# Minibinder variants against citrate lyase acyl carrier protein

Target, citrate lyase acyl carrier protein from Synergistales: MIETIAQAGTLESSDCLVTVSPSPTLELECRGATAGLFAERNRAVVESVLRERGLTGAKVQIQDQGALELTLRARIGTALDRARGGAR

Starting minibinder: PSPEEILLVQFKGQAKILLRLAKTDPDFAKILQKFVKEEVEKYKGKNKELVEAFESFLRELKKIIEAH

Predicted structure:
């Protein structure tokens, strides 16, 4: 379970800003011009990254500025690791 | 164009940006390295151009991580 709020990323072009906070289940909020279009892709990515870390839930907020899926995955992973008590 | 051809063009187009982002965020750089290594394994023996692009990127990313 994550224990604190954390962020990774920027709002620069080709990046995304990911904010995570504690939740017993997955709560996903996507913002930006493509939020509705990529909702299923973004959920699948977030679920995969949570699963890799043995996490069952988090509130995940994504502000996407044209990030590749690979970039999104890396920013989500970074935010979650920061939220797990600052593990590096 | 196939999904793999689209991925190759998009990755090559963003490679410089990704390296710049990795320079400013060591945590992101390490996790990015992990995922790009996974992409190499996924396409190894299946798409030589993608593997070569990812491996070239990994060589530059390694330098950035070591500089941290």
């Amino acid at each position: 379970m994550i224990e604190t709020i954390a962020q990774a990323g920027t709002l620069e072009s080709s990046d995304c800003l990911v904010t995570v906070s504690p939740s017993p289940t997955l709560e996903l909020e996507c913002r930006g011009a493509t939020a509705g279009l990529f909702a299923e892709r973004n959920r699948a990515v977030v679920e995969s990254v949570l699963r890799e870390r043995g996490l069952t839930g988090a509130k995940v907020q994504i502000q996407d500025q044209g990030a590749l899926e690979l970039t999104l995955r890396a920013r989500i992973g970074t935010a979650l690791d920061r939220a797990r008590g600052g593990a590096r | 164009p196939s999904p793999e051809e689209i991925l190759l063009v998009q990755f090559k187009g963003q490679a410089k940006i990704l390296l710049r982002l990795a320079k400013t965020d060591p945590d992101f750089a390490k996790i990015l390295q992990k995922f790009v290594k996974e992409e190499v394994e996924k396409y190894k023996g299946k798409n030589k151009e993608l593997v070569e692009a990812f491996e070239s990127f990994l060589r530059e990313l390694k330098k950035i991580i070591e500089a941290h």

Every structure and binding outcome here comes from prediction, and none has been measured.

## The helix faces and the N-terminus

Round 1 makes two edits to the binder: arginine in place of Leu21, which rests against target Asp15 from helix 1, and asparagine in place of Lys34, which forms a salt bridge with target Glu52 from helix 2. Predicted affinity falls, so the starting design remains the current lead. No reliable binding arrangement emerges. Losing either the leucine's packing or the charge pair could be responsible.

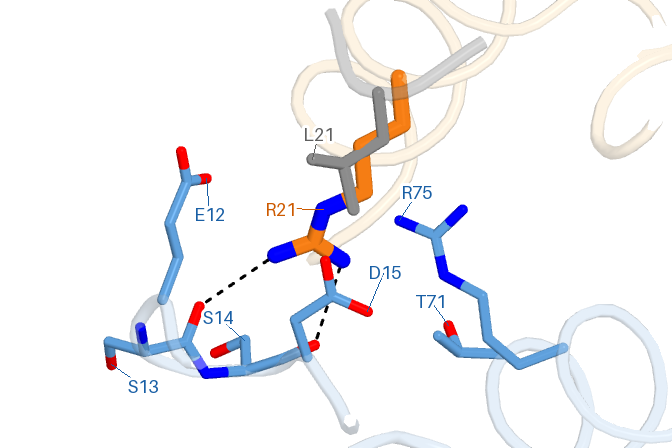
Arginine (orange) in place of binder Leu21 (gray), with target residues in blue, including Glu12, Asp15 and Arg75. These views use one predicted model apiece and draw its polar contacts as dashes; the text follows the consensus of the predictions, so the two can differ.

Round 2 puts tryptophan in place of the binder's Phe28, a helix 2 residue lying against target Thr71, Ala74 and Arg75. The variant ranks about level with the current lead and is not kept. Tryptophan touches the same residues, suggesting room for a larger ring. Elsewhere, binder Phe11 gains target Leu68, while binder Asp27 and Ile31 lose their packing against target Arg82 and Gly77, respectively.

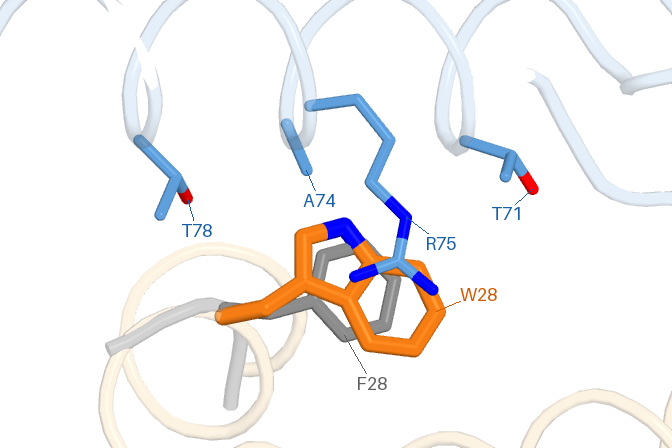
Tryptophan in place of binder Phe28, beside target Thr71, Ala74, Arg75 and Thr78.

Round 3 tries glutamate in place of binder Phe28, removing the ring from target Thr71, Ala74 and Arg75. The predicted loss is large, and the binder cannot be placed with confidence. Although glutamate could in principle pair with the arginine, this patch seems to need nonpolar cover, and burying a charge is costly.

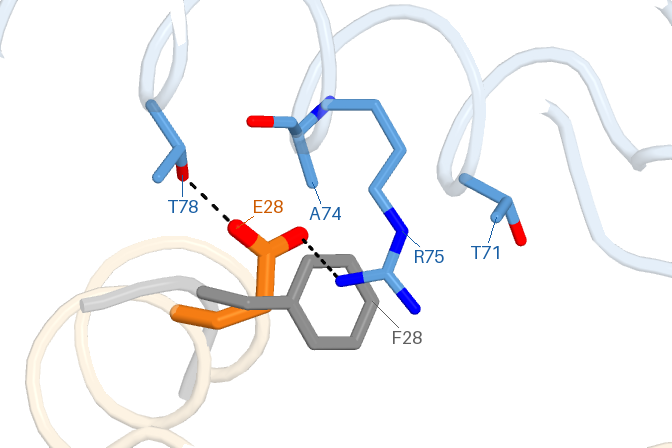
Glutamate in place of binder Phe28, with target Thr71, Ala74, Arg75 and Thr78.

In round 4, glutamate goes in place of binder Pro3, which sits at the start of helix 1 and has no lasting contact with the target. Predicted affinity is essentially unchanged, and proline stays. The glutamate finds no partner either, which probably explains the indifference.

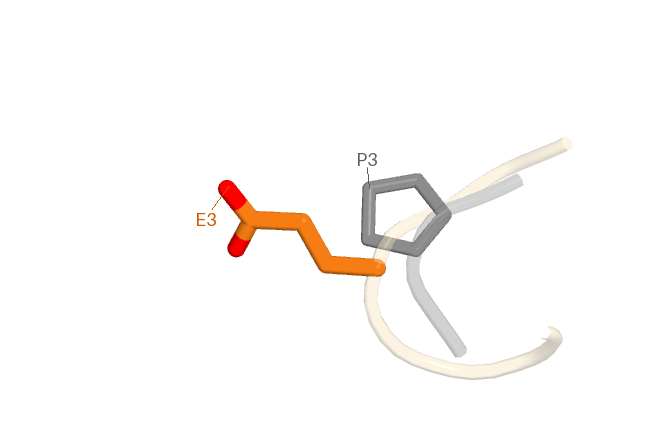
Glutamate in place of binder Pro3, with no target residue near enough to show.

Round 5 sets aspartate in place of binder Phe28, the ring over target Thr71, Ala74 and Arg75. The variant ranks far lower, with no dependable model of the complex. Aspartate likely shares glutamate's burial problem, and its shorter side chain would cover even less of the target helix.

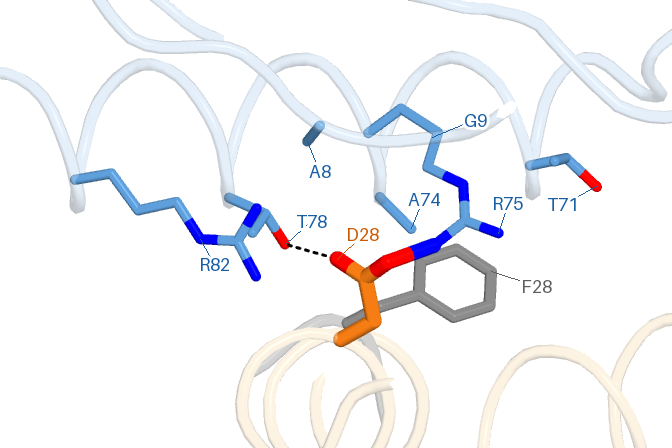
Aspartate in place of binder Phe28, with target residues including Thr71, Ala74, Arg75 and Arg82.

Round 6 pairs lysine in place of binder Phe28 with phenylalanine in place of binder Leu32, a turn along helix 2. Both original residues touch target Ala74, and Phe28 also meets target Thr71 and Arg75. The pair comes out far behind in the prediction, and its placement is uncertain. A positive charge beside the target's arginine is a plausible cause, though crowding by the new ring may contribute.

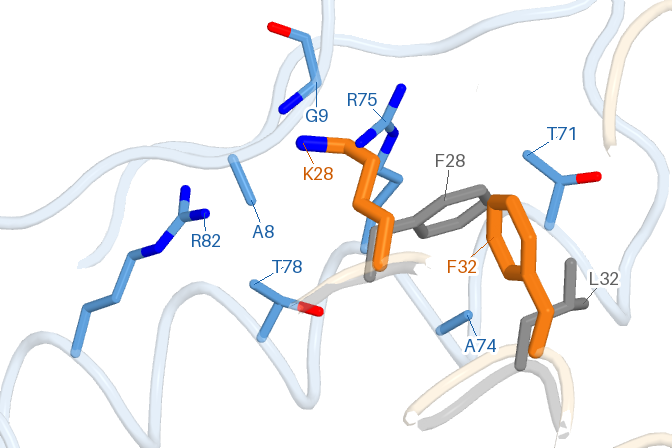
Lysine and phenylalanine in place of binder Phe28 and Leu32, overlaid on the earlier design's pose near target Thr71, Ala74 and Arg75.

Round 7 puts lysine in place of binder Phe11, which leans on target Leu70 from helix 1. The result is a predicted loss. No trustworthy contacts can be read, but a charged, flexible side chain is probably a poor substitute for a ring against leucine.

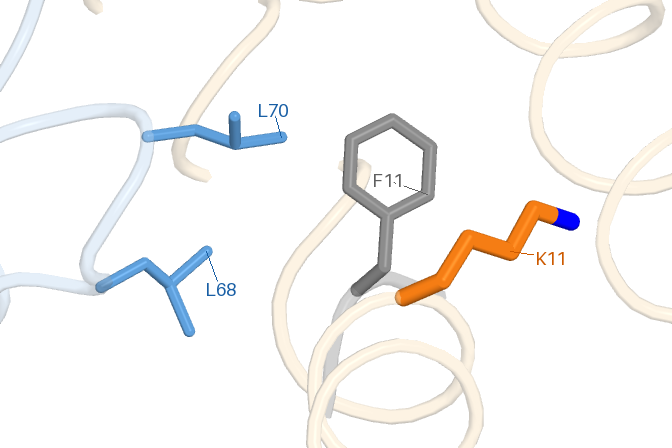
Lysine in place of binder Phe11, near target Leu68 and Leu70.

## The target's loops and the neighboring helices

Round 8 tries leucine in place of binder Gln14. This helix 1 glutamine hydrogen-bonds to the backbone of target Gly66 and lies against target Leu68. Predicted affinity falls, and no convincing complex forms in the model. Leucine could offer nonpolar contact, but its side chain cannot make that hydrogen bond, which may help align the binder with the loop.

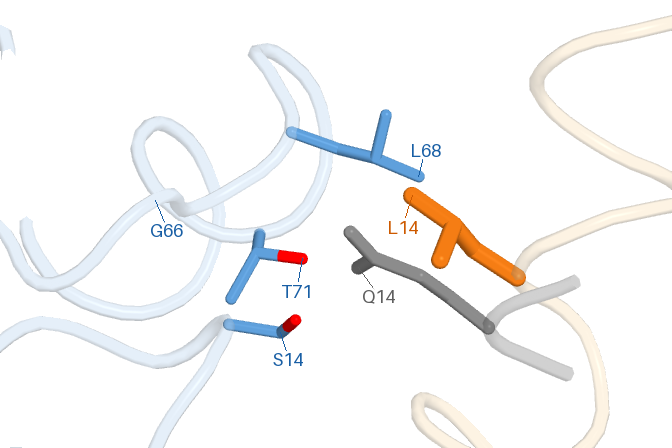
Leucine in place of binder Gln14, with target Ser14, Gly66, Leu68 and Thr71.

In round 9, proline goes in place of binder Leu21, the neighbor of target Asp15. The variant ranks lower and has no well-defined position on the target. Proline lacks the backbone amide hydrogen that a helix uses, so it may distort helix 1 as well as give up the leucine's contact.

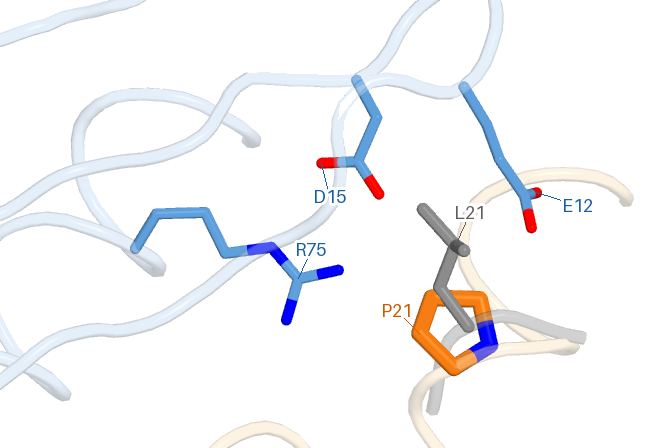
Proline in place of binder Leu21, near target Glu12, Asp15 and Arg75.

Round 10 puts tryptophan in place of both Phe28 and Phe35 on the binder's helix 2. The first covers target Thr71, Ala74 and Arg75, and the second target Arg73 and Ala74. This design comes out behind in the prediction, without a reliable docking geometry. Since tryptophan at 28 alone makes little difference, the likely trouble is extra bulk at 35, by itself or together with the other large ring.

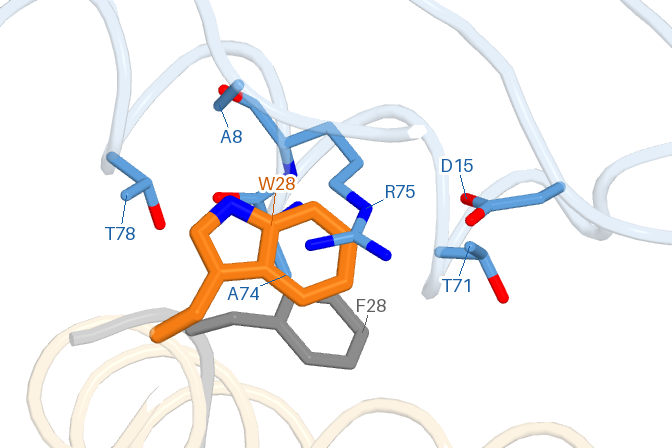
Tryptophan in place of binder Phe28, overlaid on the earlier design's pose near target Thr71, Ala74 and Arg75.

Round 11 sets glutamate in place of binder Thr24, at the end of helix 1, where threonine has no consistent target contact. Predicted affinity rises sharply, and this variant replaces the starting design as the current lead. The new Glu24 lies near target Glu12, a pairing that should repel, so the contacts do not explain the gain.

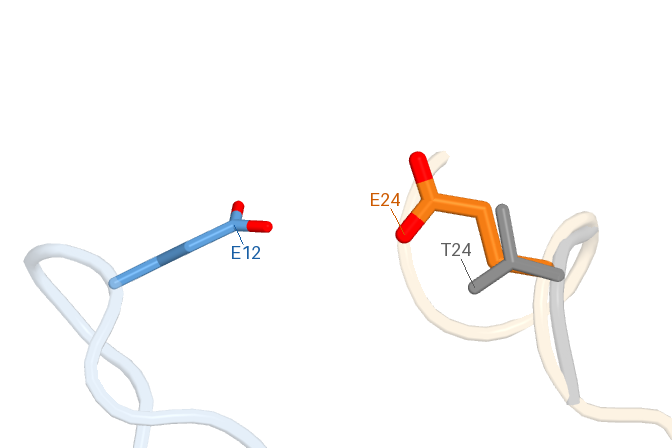
Glutamate in place of binder Thr24, with target Glu12.

Round 12 combines valine in place of binder Leu21, which touches target Asp15, with histidine in place of binder Lys34, the salt-bridge partner of target Glu52. There is a large predicted loss against the current lead. Valine only grazes target Arg75, while histidine hydrogen-bonds to target Glu52. The binder also loses its Gln14 hydrogen bond to target Gly66, its Ile17 contact with target Ser14 and its Arg20 salt bridge to target Glu12. Helix 1 appears to loosen from the loops, though neither edit can be blamed alone.

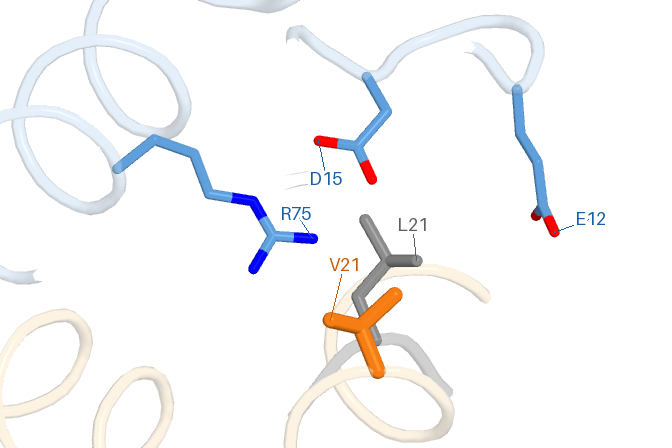
Valine in place of binder Leu21, near target Glu12, Asp15 and Arg75.

## Around target Leu70 and out to the periphery

Round 13 tries alanine in place of binder Phe35, whose ring lies on target Arg73 and Ala74. The variant ranks far higher and becomes the current lead, carrying Glu24 and Ala35. Alanine just brushes target Leu70 and Arg73. Binder Phe11 now reaches target Leu68 and binder Gln14 reaches target Ser14, while binder Phe28 leaves target Thr71. Removing the ring may let helix 1 settle closer, a reading consistent with the tryptophan result at 35.

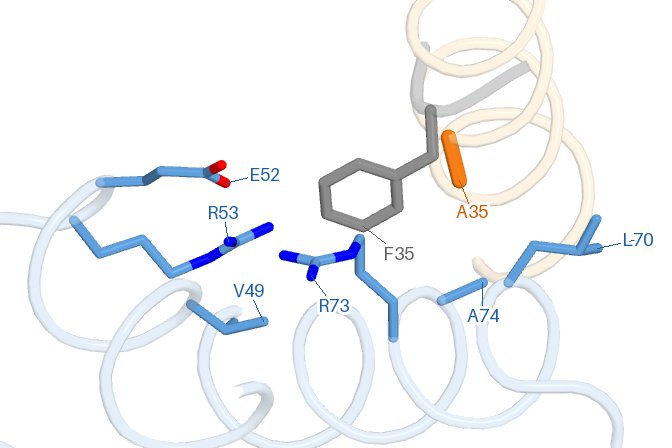
Alanine in place of binder Phe35, with target residues including Glu52, Leu70, Arg73 and Ala74.

Round 14 edits the binder's helix 1 twice: tyrosine in place of Gln10, which contacts target Leu68, and glutamate in place of Arg20, which pairs with target Glu12. Predicted affinity falls steeply. Tyrosine keeps the leucine contact, but Glu20 has no steady partner. Binder Glu24 is no longer near target Glu12, and binder Ile31 picks up target Thr78. The broken salt bridge is the likelier cause, although the edits are not tested separately.

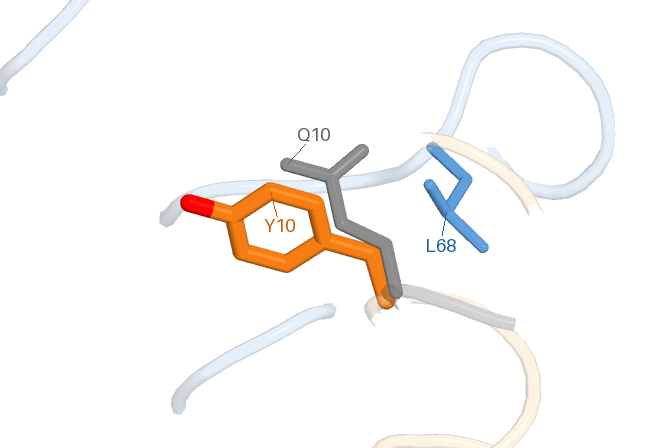
Tyrosine in place of binder Gln10, beside target Leu68.

In round 15, leucine goes in place of binder Val36, a helix 2 residue that only skims target Leu70. The design ranks lower. Binder Leu36 and Leu32 now both press on that leucine, binder Glu39 loses contact with it, and binder Phe28 regains target Thr71. The added packing does not obviously explain the loss, though the longer side chain may shift how helix 2 sits.

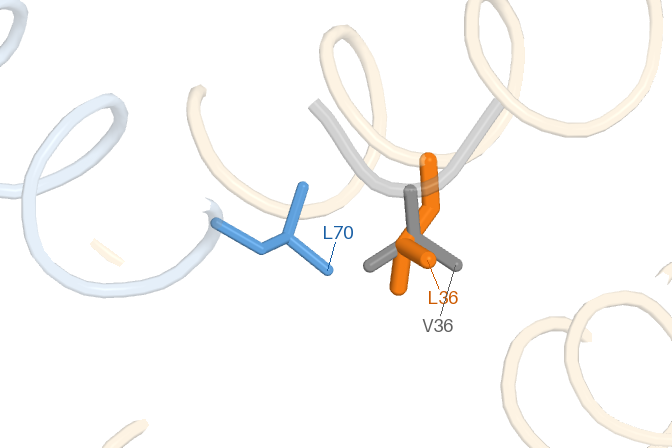
Leucine in place of binder Val36, beside target Leu70.

Round 16 puts leucine in place of binder Phe28, now resting on target Ala74 and Arg75, and methionine in place of binder Ile31, which also meets that alanine. The outcome is a predicted loss. Leucine retains only target Arg75, while methionine spans target Ala74 and Gly77. Binder Ala35 gains packing against target Leu70, and binder Glu39 approaches the like-charged target Glu69. Reduced cover at 28, methionine's flexibility or this repulsion could each play a part.

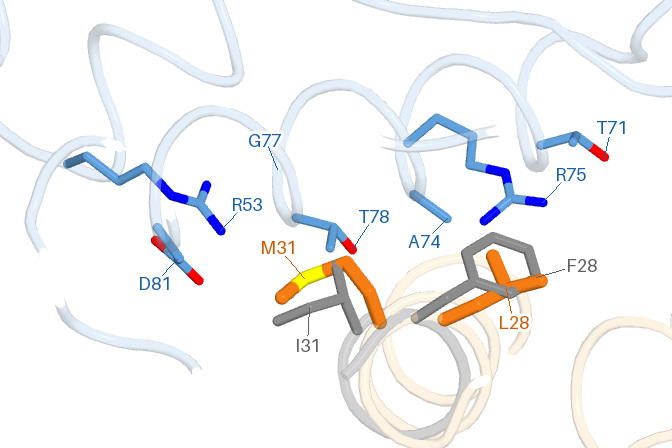
Leucine and methionine in place of binder Phe28 and Ile31, with target residues including Ala74, Arg75, Gly77 and Thr78.

Round 17 tries phenylalanine in place of binder Leu18, which meets target Thr71 from helix 1. It comes out behind in the prediction. The ring keeps that contact and adds target Ser14 and Asp15. However, binder Gln14 loses its hydrogen bond to target Gly66, binder Leu21 leaves target Asp15, and binder Glu24 parts from target Glu12. The larger side chain seems to make its contacts at its neighbors' expense.

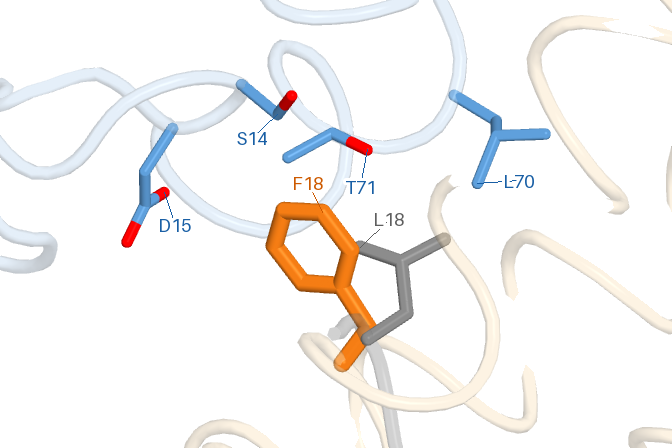
Phenylalanine in place of binder Leu18, with target Ser14, Asp15, Leu70 and Thr71.

Round 18 sets arginine in place of binder Lys44, a loop residue with no stable target contact. The ranking hardly moves, and the current lead stands. Arginine does not engage the target either, so a swap that preserves charge presumably has little to affect.

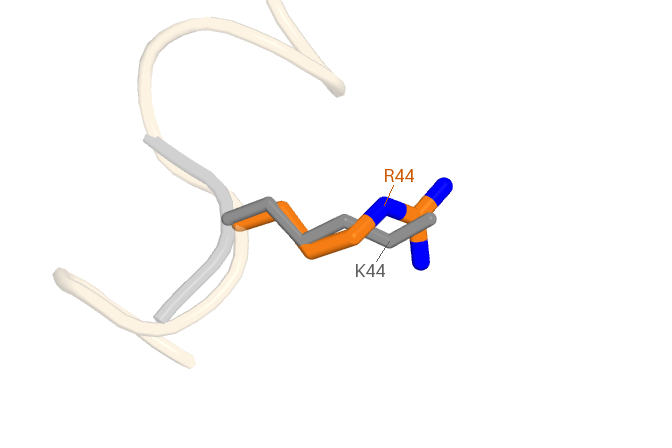
Arginine in place of binder Lys44, with no target residue within drawing range.

Round 19 combines threonine in place of binder Ile17, which lies against target Ser14, with valine in place of binder Ala35, in glancing contact with target Leu70 and Arg73. The pair brings a predicted gain, and both edits are kept. Threonine barely reaches target Ser13, whereas valine nestles against target Leu70, Arg73 and Ala74. Binder Glu39 gives up its contact with target Leu70. Valine may fill space that alanine leaves open without a ring's bulk, but its contribution cannot be separated from threonine's.

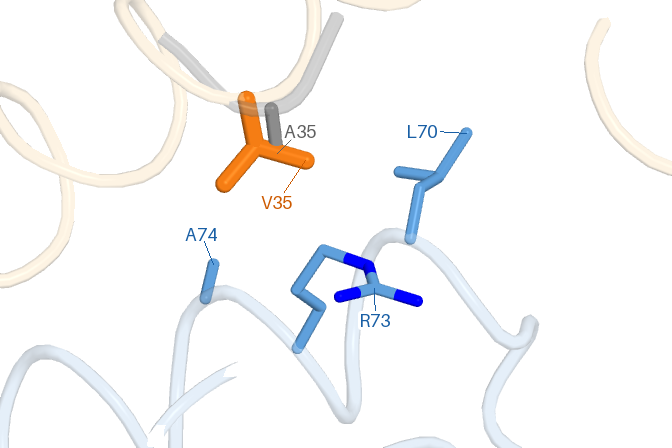
Valine in place of binder Ala35, with target Leu70, Arg73 and Ala74.

## The whole interface

The round 19 design is the best overall and ranks far higher than the start. It carries threonine in place of Ile17, glutamate in place of Thr24 and valine in place of Phe35, and its interface is predicted with confidence.

Final sequence: PSPEEILLVQFKGQAKTLLRLAKEDPDFAKILQKVVKEEVEKYKGKNKELVEAFESFLRELKKIIEAH

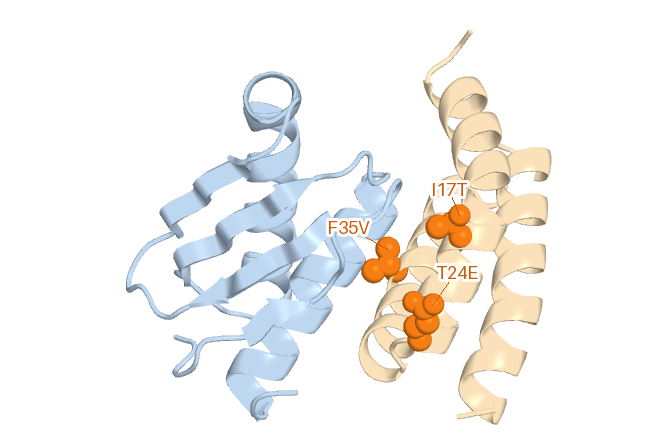
The final complex, with the target pale blue, the binder pale orange and the side chains that differ from the start as orange spheres.

The predictions favor a binder that covers the target helix from Leu70 to Thr78 with nonpolar side chains. Binder Phe11 and Phe54 meet target Leu70, binder Leu18 meets target Thr71, and binder Phe28, Ile31, Leu32 and Val35 gather around target Ala74. Size matters by position: binder position 28 does best with an aromatic ring, while 35 does best with something small, such as alanine or valine.

Around this core, the favored designs keep specific polar partners. Binder Gln14 hydrogen-bonds to the backbone of target Gly66, and binder Arg20 pairs with target Glu12. Binder Asp25 bridges target Arg75 and Arg82, and binder Asp27 also pairs with the latter, though neither aspartate is varied here. These designs also keep binder Leu21 against target Asp15, and they carry glutamate at binder position 24, whose predicted benefit remains unexplained.

On the binder, the predictions argue against charge at 28, lysine at 11, leucine at 14, proline at 21 and added bulk at 18, 35 or 36. Reversing the charge at 20 is probably also best avoided. A side chain that touches more of the target can still lower predicted affinity, so each edit needs to be judged along with what its neighbors gain or lose.